A lone cysteine sits on a helix of the target, a NIPSNAP domain-containing protein from Gammaproteobacteria, at a site formed by helices, a loop and strands. The binder is a nanobody. All structures and outcomes here are computed, and none has been measured.

Target sequence: MATYHLRRYFLASDDATIAYLDIWHAHVASLAALNIATEGFFTVAERPREIVALLRFAEGANPEQAICDYMASPGFTQDMVGFDMTQIKHVEVQTLSPSVGSPLT

Starting nanobody: QLQLVETGGGLVKPGGSLRLSCVVSGFTLPPFNMAWVRQAPGKELEWVSSIYPALGQIYYEDSVKGRFTISTDNAKNTLYLQMSSLKPEDTAVYYCARGQYFGIDLDYWGQGTQVTVSS

Predicted complex (target, then binder):
């Protein structure tokens, strides 16, 4: 069974949220290049400045190391060109394992 | 294990300069963001400067802009704060701190180095 991250990004402004949501189209490919699948990225109706992403790591991967490698990668850097990093106020990460019978495995 | 060790503090006259260093171990500077934070006697912690190495973005607190310069030497795993035109109000313990890849939260701190600006 694979390991997952539920990642919640809290943005400082509506404009930053729109910009970072657009960047997530590029992140899908740049994450995939490091064998990290994006199961989805989402807005949150009750919290319009929050973006949620569900990532799937390869079986046997260390998620912390895989994210560290991704954040140091040229793909991540290219995706983030022109984005003000202070506009991401914080990120919450939960590590998930599929439960028996869950559609995601 | 993670360690951050500040050096380079000391006593300096107003108008003088100091260069603070922070040697890190147990992680590499890219991709982690880094900050300098100071605490004057009897005061709250005050953020001074941050560097986000993925894009080379650098930020300063208003009172130090033009006088302080944050930088890294990734080959030496070292963060620097070059301080110039020092004023008595810059007197503080200066801490080096690590953040995560995003955000402004700081999760690991050094022990601090004392900077005293006095006649």
């Amino acid at each position: 069974m694979a390991t997952y991250h539920l990642r919640r990004y809290f943005l400082a402004s509506d404009d930053a949220t729109i910009a970072y949501l657009d960047i997530w189209h590029a992140h899908v490919a740049s994450l995939a290049a490091l064998n990290i699948a994006t199961e989805g990225f989402f807005t949150v109706a009750e919290r319009p400045r929050e973006i949620v992403a569900l990532l799937r790591f390869a079986e046997g991967a260390n998620p912390e190391q895989a994210i560290c490698d991704y954040m140091a990668s040229p793909g991540f850097t290219q995706d983030m060109v022109g984005f003000d990093m202070t506009q991401i106020k914080h990120v919450e990460v939960q590590t998930l394992s599929p439960s028996v019978g869950s559609p995601l495995t | 294990q993670l360690q951050l060790v500040e050096t380079g503090g000391g006593l300096v006259k107003p108008g003088g300069s100091l260069r603070l260093s922070c040697v890190v171990s147990g992680f590499t500077l890219p991709p982690f963001n880094m900050a300098w934070v100071r605490q004057a006697p009897g005061k709250e912690l005050e953020w001074v400067s941050s560097i986000y190495p993925a894009l080379g973005q650098i930020y300063y607190e208003d009172s130090v802009k033009g006088r302080f310069t944050i930088s890294t030497d990734n080959a030496k795993n070292t963060l620097y704060l070059q301080m110039s035109s020092l004023k008595p109000e810059d007197t503080a313990v200066y801490y080096c701190a690590r953040g995560q890849y995003f955000g402004i939260d700081l999760d690991y701190w050094g022990q601090g180095t004392q900077v005293t600006v006095s006649s």

Numbering is sequential along each chain, without an antibody scheme. Replaced residues always belong to the binder, and the partners they touch to the target. Initially, CDR1 meets the helix bearing target Cys68, CDR2 covers target Phe76 and Met85, and CDR3 reaches the backbone at target Ile88 and Lys89. Each trial modifies the baseline, the best design so far.

## Trial 1

Ile104 in CDR3 shares a backbone hydrogen bond with target Lys89. What does p.Ile104Phe do?

Prediction: The replacement is computed to be unfavorable. No reliable binding pose emerges, perhaps because the ring crowds the backbone pairing.

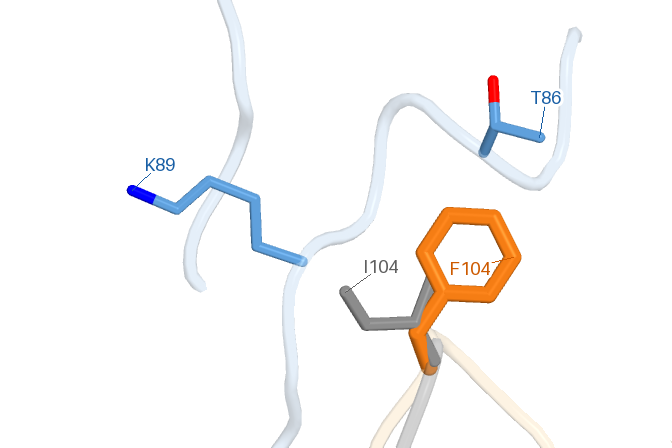
p.Ile104Phe near target Thr86 and Lys89, with the old side chain gray, the new orange and target residues blue. Only one of the repeated predictions is pictured each time, with dashes for its possible hydrogen bonds; the text follows the consensus of the predictions, so the two can differ.

## Trial 2

Gln100 has no steady partner, Phe102 contacts target Tyr9, Met71, Phe76, Met85, Ile88 and Val91, and Ile104 pairs with Lys89. How does p.Gln100Ser + p.Phe102Leu + p.Ile104Ser fare?

Prediction: It is computed to be favorable and becomes the baseline. Ser100 grazes Val91, Leu102 retains Met71, Phe76 and Ile88, and Ser104 hydrogen-bonds to the Ile88 and Lys89 backbone. Binder Asp105 gains a backbone bond to Lys89, while Gly103 loses its bond to Ile88. Smaller side chains may let CDR3 lie closer along the strand, though no single replacement can be credited.

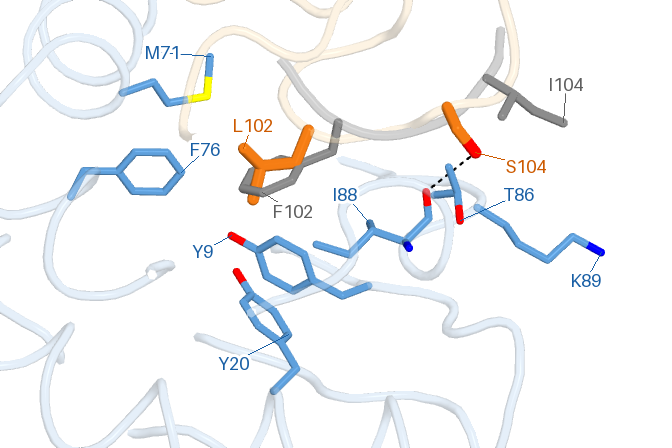
p.Phe102Leu + p.Ile104Ser near target Met71, Phe76, Ile88 and Lys89.

## Trial 3

Leu102 rests against target Met71, Phe76 and Ile88. What follows from p.Leu102Lys?

Prediction: Lysine is computed to be strongly unfavorable, leaving the pose uncertain. Burying a charge among nonpolar side chains is the likely cost.

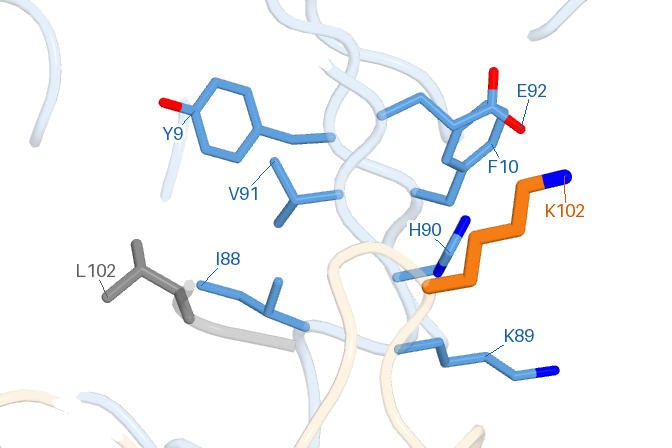
p.Leu102Lys on the baseline pose, near target Tyr9 and Ile88.

## Trial 4

Tyr52 contacts target Met85 and Thr86, Asp105 pairs with Lys89, and Asp107 brushes His90. What about p.Tyr52Asn + p.Asp105Trp + p.Asp107Glu?

Prediction: Together they are computed to be strongly unfavorable. No dependable complex forms, possibly because asparagine cannot cover Met85 as a ring does.

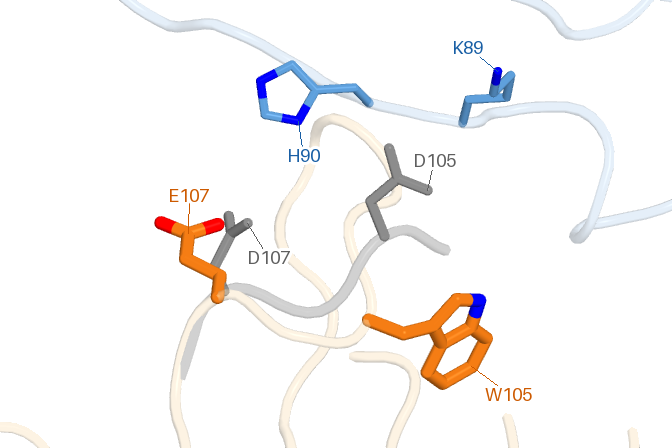
p.Asp105Trp + p.Asp107Glu on the baseline pose, near target Lys89 and His90.

## Trial 5

Leu55 touches target Met80 and Phe83. Tyr101 hydrogen-bonds to Glu64 and contacts Ile67, Met71 and Val93, while Ser104 pairs with Ile88 and Lys89. How does p.Leu55Met + p.Tyr101Asn + p.Ser104Asp compare?

Prediction: This set is computed to be highly unfavorable, with no settled pose. Losing the aromatic packing or serine's hydroxyl could be responsible.

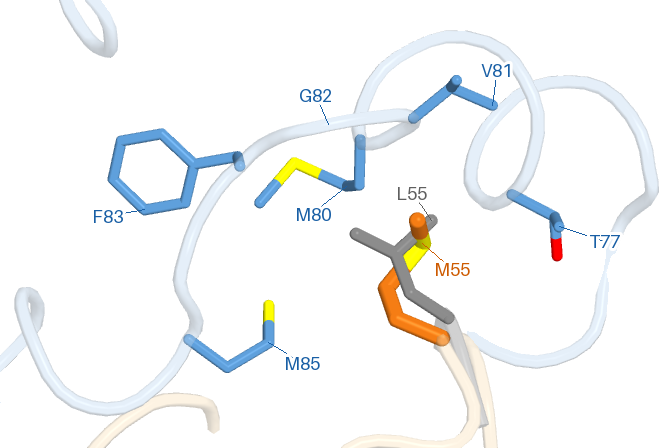
p.Leu55Met near target Met80, Phe83 and Met85.

## Trial 6

Leu55 meets target Met80 and Phe83, Gly103 skims Ile88 through Val91, and Asp107 grazes His90. What comes of p.Leu55Met + p.Gly103Tyr + p.Asp107Glu?

Prediction: The result is computed to be strongly unfavorable. The binder cannot be placed reliably, and tyrosine may lack room beside the strand.

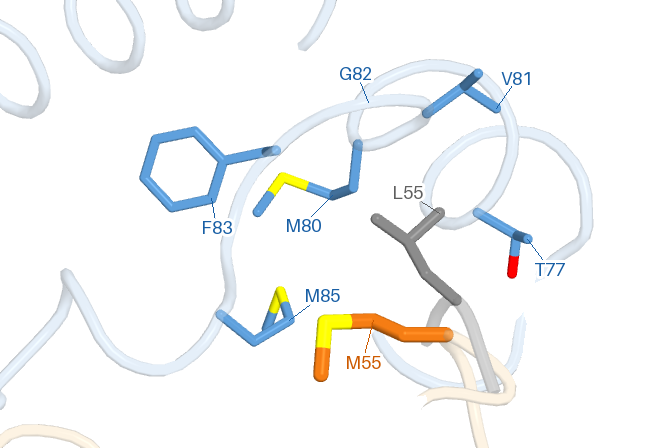
p.Leu55Met on the baseline pose, near target Met80 and Phe83.

## Trial 7

Gln57 hydrogen-bonds to the backbone of target Phe83 and Met85, Leu102 contacts Met71, Phe76 and Ile88, and Asp105 pairs with Lys89. What does p.Gln57Arg + p.Leu102Phe + p.Asp105Asn do?

Prediction: It is computed to be highly unfavorable and yields no clear pose. Phe102 fitted the starting design, so disrupting glutamine's bonds is a plausible cause.

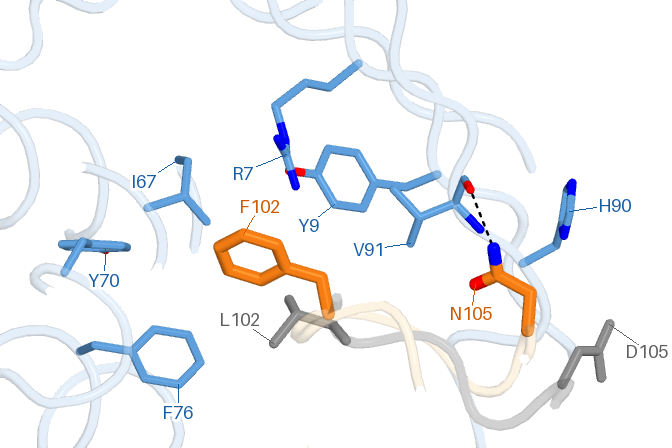
p.Leu102Phe + p.Asp105Asn near target Tyr9, Phe76 and His90.

## Trial 8

Pro30 in CDR1 makes no lasting target contact. How does p.Pro30Leu fare?

Prediction: Leucine is computed to be strongly favorable and is carried forward. It reaches target Ala72, probably extending nonpolar coverage of the helix. Elsewhere, binder Ala54 shifts from Phe76 to Met71, Leu55 gains Phe76, and Tyr59 bonds to the Met85 backbone, while Phe32 releases Cys68 and Tyr52 releases Thr86.

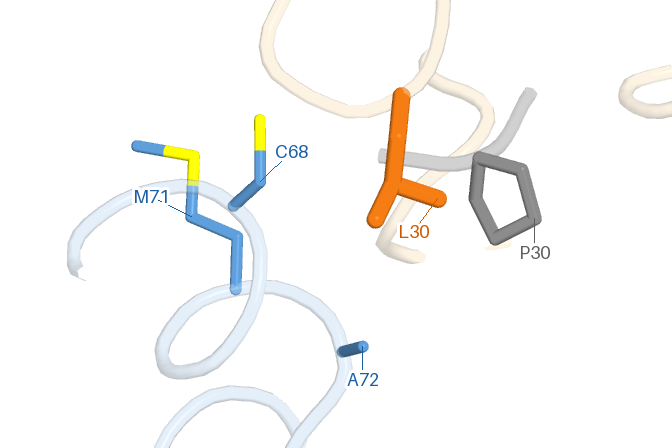
p.Pro30Leu near target Cys68, Met71 and Ala72.

## Trial 9

Leu55 in CDR2 now lies against target Phe76, Met80 and Met85. What follows from p.Leu55Asn?

Prediction: The replacement is computed to be strongly unfavorable. Asn55 touches Phe76 and Thr77 but neither methionine. Its amide probably sheds water without finding compensating hydrogen bonds.

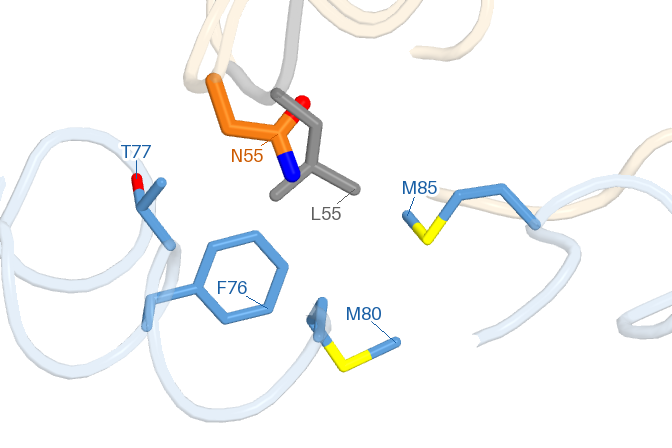
p.Leu55Asn near target Phe76, Thr77, Met80 and Met85.

## Trial 10

Pro31 contacts target Cys68 and Met71, Leu55 covers the Phe76 patch, and Gly103 skims the strand. What about p.Pro31Trp + p.Leu55Arg + p.Gly103Trp?

Prediction: Computed to be highly unfavorable, this variant has no reliable pose. Two bulky rings and a charge on a nonpolar patch could each interfere.

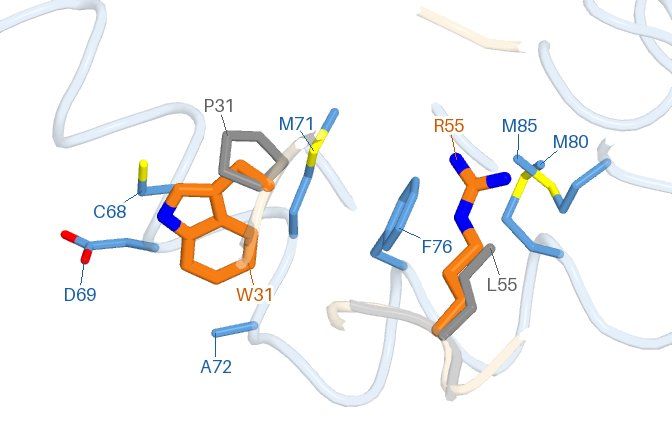
p.Pro31Trp + p.Leu55Arg on the baseline pose, near target Cys68 and Phe76.

## Trial 11

Tyr52 touches target Met85, Ala54 touches Met71, and Tyr101 now contacts Val91 and Val93. How does p.Tyr52Met + p.Ala54Trp + p.Tyr101Trp compare?

Prediction: The trio is computed to be strongly unfavorable, and its placement is uncertain. The new residues are hydrophobic, suggesting a problem of shape.

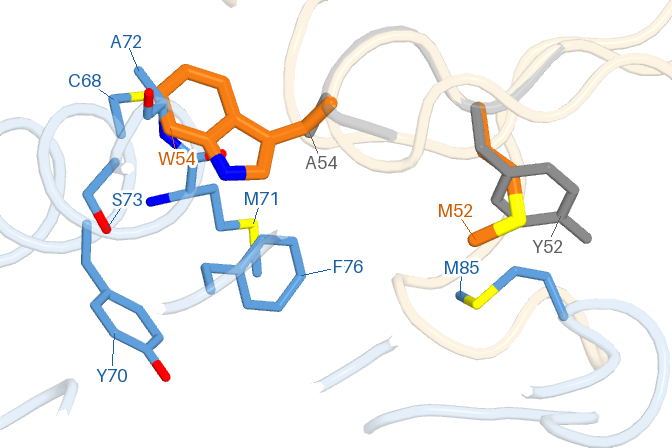
p.Tyr52Met + p.Ala54Trp on the baseline pose, near target Met71 and Met85.

## Trial 12

Tyr52, Ala54 and Leu55 together cover target Met71, Phe76, Met80 and Met85. What comes of p.Tyr52Arg + p.Ala54Leu + p.Leu55Val?

Prediction: This CDR2 is computed to be highly unfavorable. No convincing complex appears, perhaps owing to charge beside Met85 or crowding at Met71.

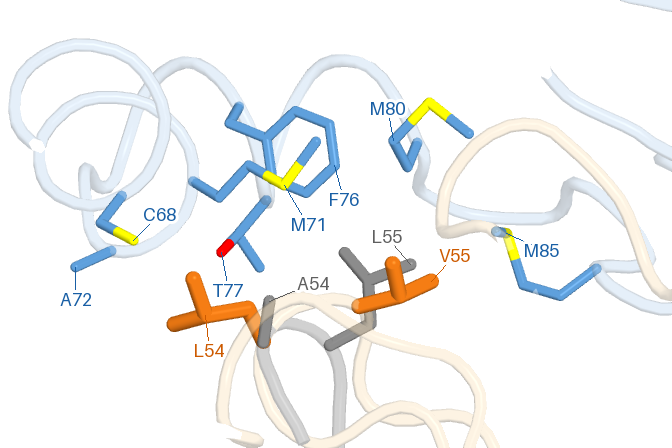
p.Ala54Leu + p.Leu55Val on the baseline pose, near target Met71 and Phe76.

## Trial 13

Leu55 sits on the target's Phe76 patch, Tyr101 on Val91 and Val93, and Gly103 beside the strand. What does p.Leu55Ser + p.Tyr101Ser + p.Gly103Glu do?

Prediction: It is computed to be strongly unfavorable, without a defined pose. These polar side chains probably match the nonpolar surface poorly.

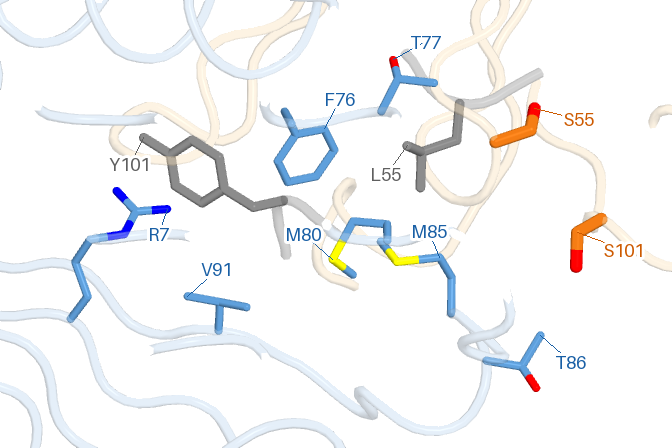
p.Leu55Ser + p.Tyr101Ser near target Phe76, Met80 and Val91.

## Trial 14

Thr28 brushes target Cys68, Ala54 contacts Met71, and Asp105 pairs with Lys89. How does p.Thr28Trp + p.Ala54Trp + p.Asp105Tyr fare?

Prediction: The combination is computed to be highly unfavorable and gives no trustworthy pose. Trp54, shared with trial 11, may collide with the helix, but is never tested alone.

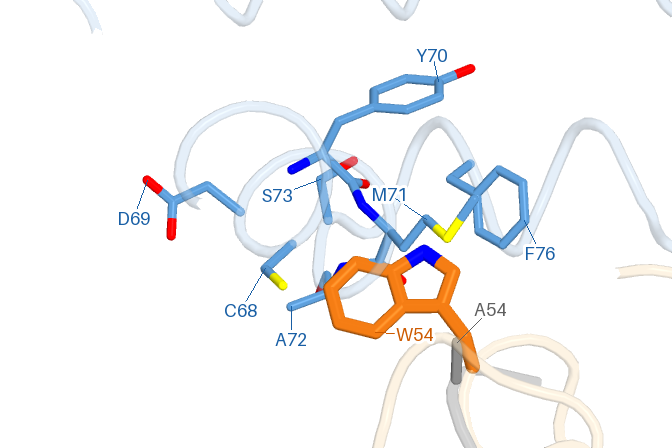
p.Ala54Trp on the baseline pose, near target Met71 and Ala72.

## Trial 15

Tyr59 bonds to the backbone of target Met85, Ser100 bonds to His90 and the Val91 backbone, and Tyr101 covers Val91 and Val93. What about p.Tyr59Asn + p.Ser100Gly + p.Tyr101Arg?

Prediction: These replacements are computed to be strongly unfavorable. The pose becomes uncertain, plausibly because hydrogen bonds and aromatic packing disappear together.

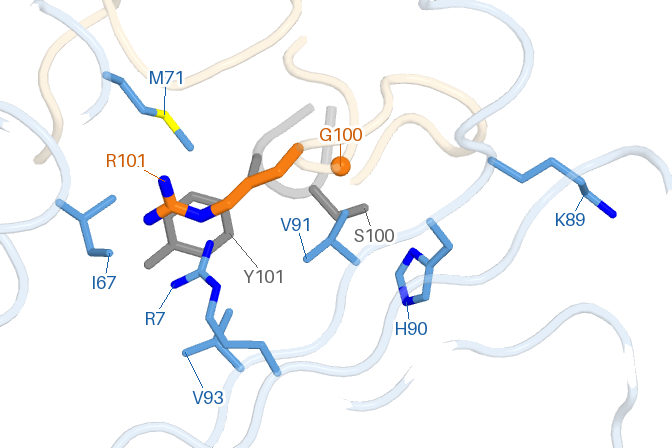
p.Ser100Gly + p.Tyr101Arg on the baseline pose, near target His90 and Val91.

## Trial 16

Tyr101 leans on target Val91 and Val93. What follows from p.Tyr101Leu alone?

Prediction: Leucine here is computed to be strongly unfavorable. It contacts Ile67, Cys68 and Met71 on the helix instead, and CDR2 loses the contacts gained in trial 8. Hydrophobicity alone seems insufficient: tyrosine's reach toward the strand may help orient the binder.

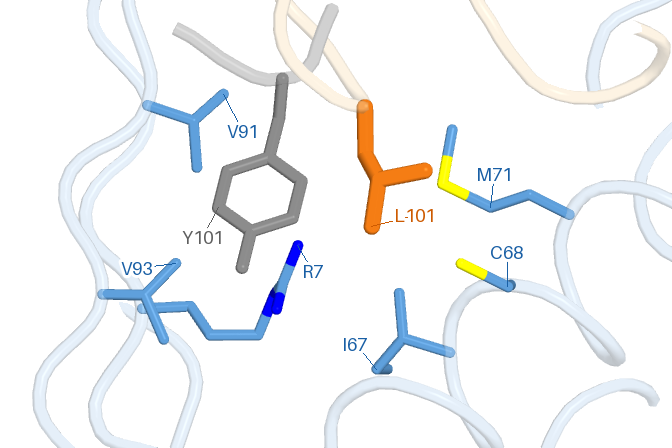
p.Tyr101Leu near target Ile67, Met71, Val91 and Val93.

## Trial 17

Leu29 has no steady partner, Leu30 touches target Ala72, and Leu55 covers Phe76, Met80 and Met85. How does p.Leu29Ile + p.Leu30Ile + p.Leu55Gly compare?

Prediction: The change is computed to be roughly neutral, so the baseline stays. Ile29 remains off the interface, Ile30 grazes Cys68, and Gly55 brushes Met71 and Thr77. New packing of binder Gln57 on Met85 and Leu102 on Ile88 may compensate. In this setting, removing the side chain at 55 apparently costs less than making it polar.

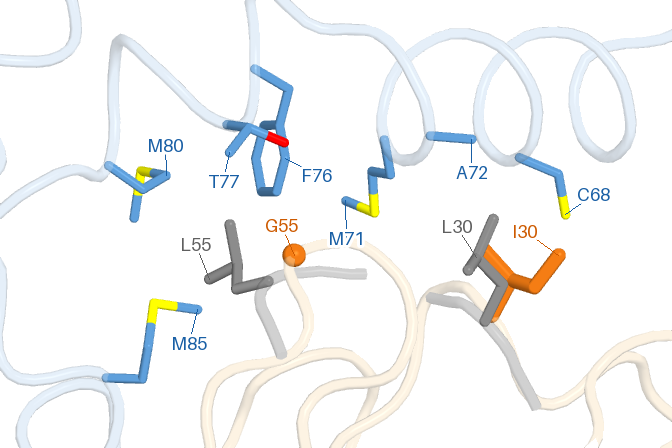
p.Leu30Ile + p.Leu55Gly near target Cys68, Met71 and Thr77.

## Trial 18

Pro31 meets target Cys68 and Met71, Leu55 the Phe76 patch, and Tyr101 Val91 and Val93. What comes of p.Pro31Leu + p.Leu55Asp + p.Tyr101Asn?

Prediction: This set is computed to be highly unfavorable, with no credible pose. Trials 9 and 16 suggest that the replacements at 55 and 101 could explain it.

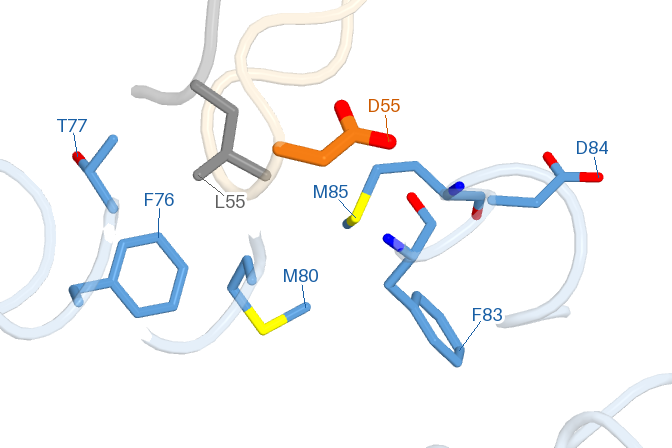
p.Leu55Asp on the baseline pose, near target Phe76 and Met85.

## Trial 19

Pro31 contacts target Cys68 and Met71, while Leu29 and Asp107 lack steady partners. What does p.Leu29Ile + p.Pro31Ile + p.Asp107Glu do?

Prediction: It is computed to be favorable and is kept. Ile31 adds Ile67 to proline's contacts, and binder Thr28 settles on Cys68, although Leu30 leaves Ala72 and Tyr59 loses packing on Met85. Ile29 and Glu107 make no steady contact, so better helix coverage by Ile31 is a likely but unisolated cause.

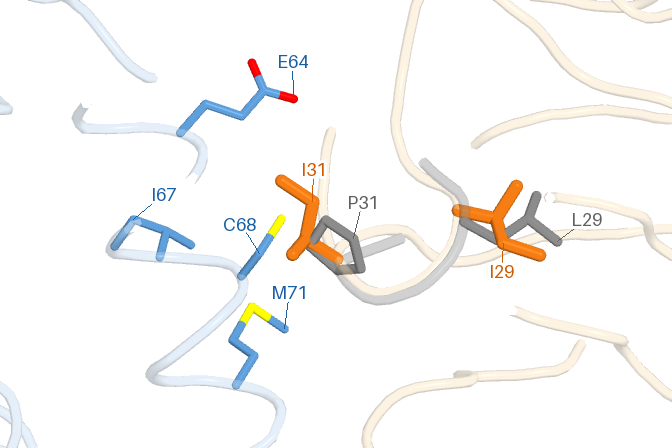
p.Leu29Ile + p.Pro31Ile near target Ile67, Cys68 and Met71.

## What the target wants

Trial 19 gives the best design overall, computed to be strongly favorable relative to the start, with a confidently predicted interface. It carries p.Leu29Ile + p.Pro30Leu + p.Pro31Ile + p.Gln100Ser + p.Phe102Leu + p.Ile104Ser + p.Asp107Glu.

Final nanobody: QLQLVETGGGLVKPGGSLRLSCVVSGFTILIFNMAWVRQAPGKELEWVSSIYPALGQIYYEDSVKGRFTISTDNAKNTLYLQMSSLKPEDTAVYYCARGSYLGSDLEYWGQGTQVTVSS

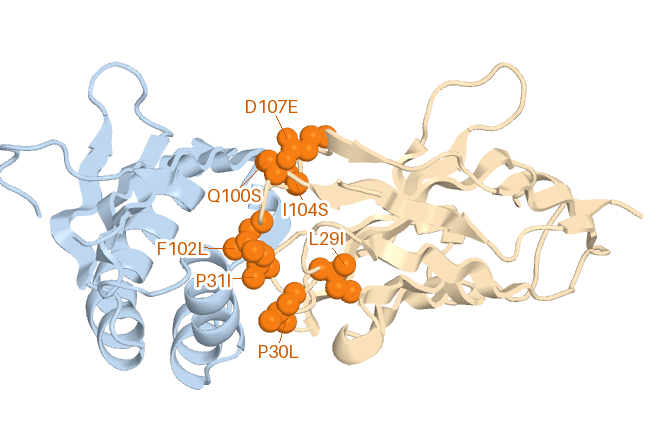
The final complex, with the target pale blue, the binder pale orange and side chains differing from the start as orange spheres.

The predictions favor aliphatic side chains at binder positions 30 and 31, against the target's Cys68 helix. In CDR2, they favor small Ala54 beside target Met71, nonpolar Leu55 on the Phe76 patch, aromatic Tyr52 on Met85, and Gln57 and Tyr59 as hydrogen-bond partners for the backbone at Phe83 and Met85.

In CDR3, they favor Tyr101 on target Val91 and Val93, and hydrophobic Leu102 against Met71 and Met85. Small, polar Ser100 and Ser104, with the Asp105 backbone, supply hydrogen bonds along target Thr86 to Val91.

The clearest things to avoid are asparagine at binder position 55, leucine at 101, lysine at 102 and phenylalanine at 104. Bulk at 54 or 103 and loss of Tyr52 also look unfavorable, though that evidence comes only from combined replacements.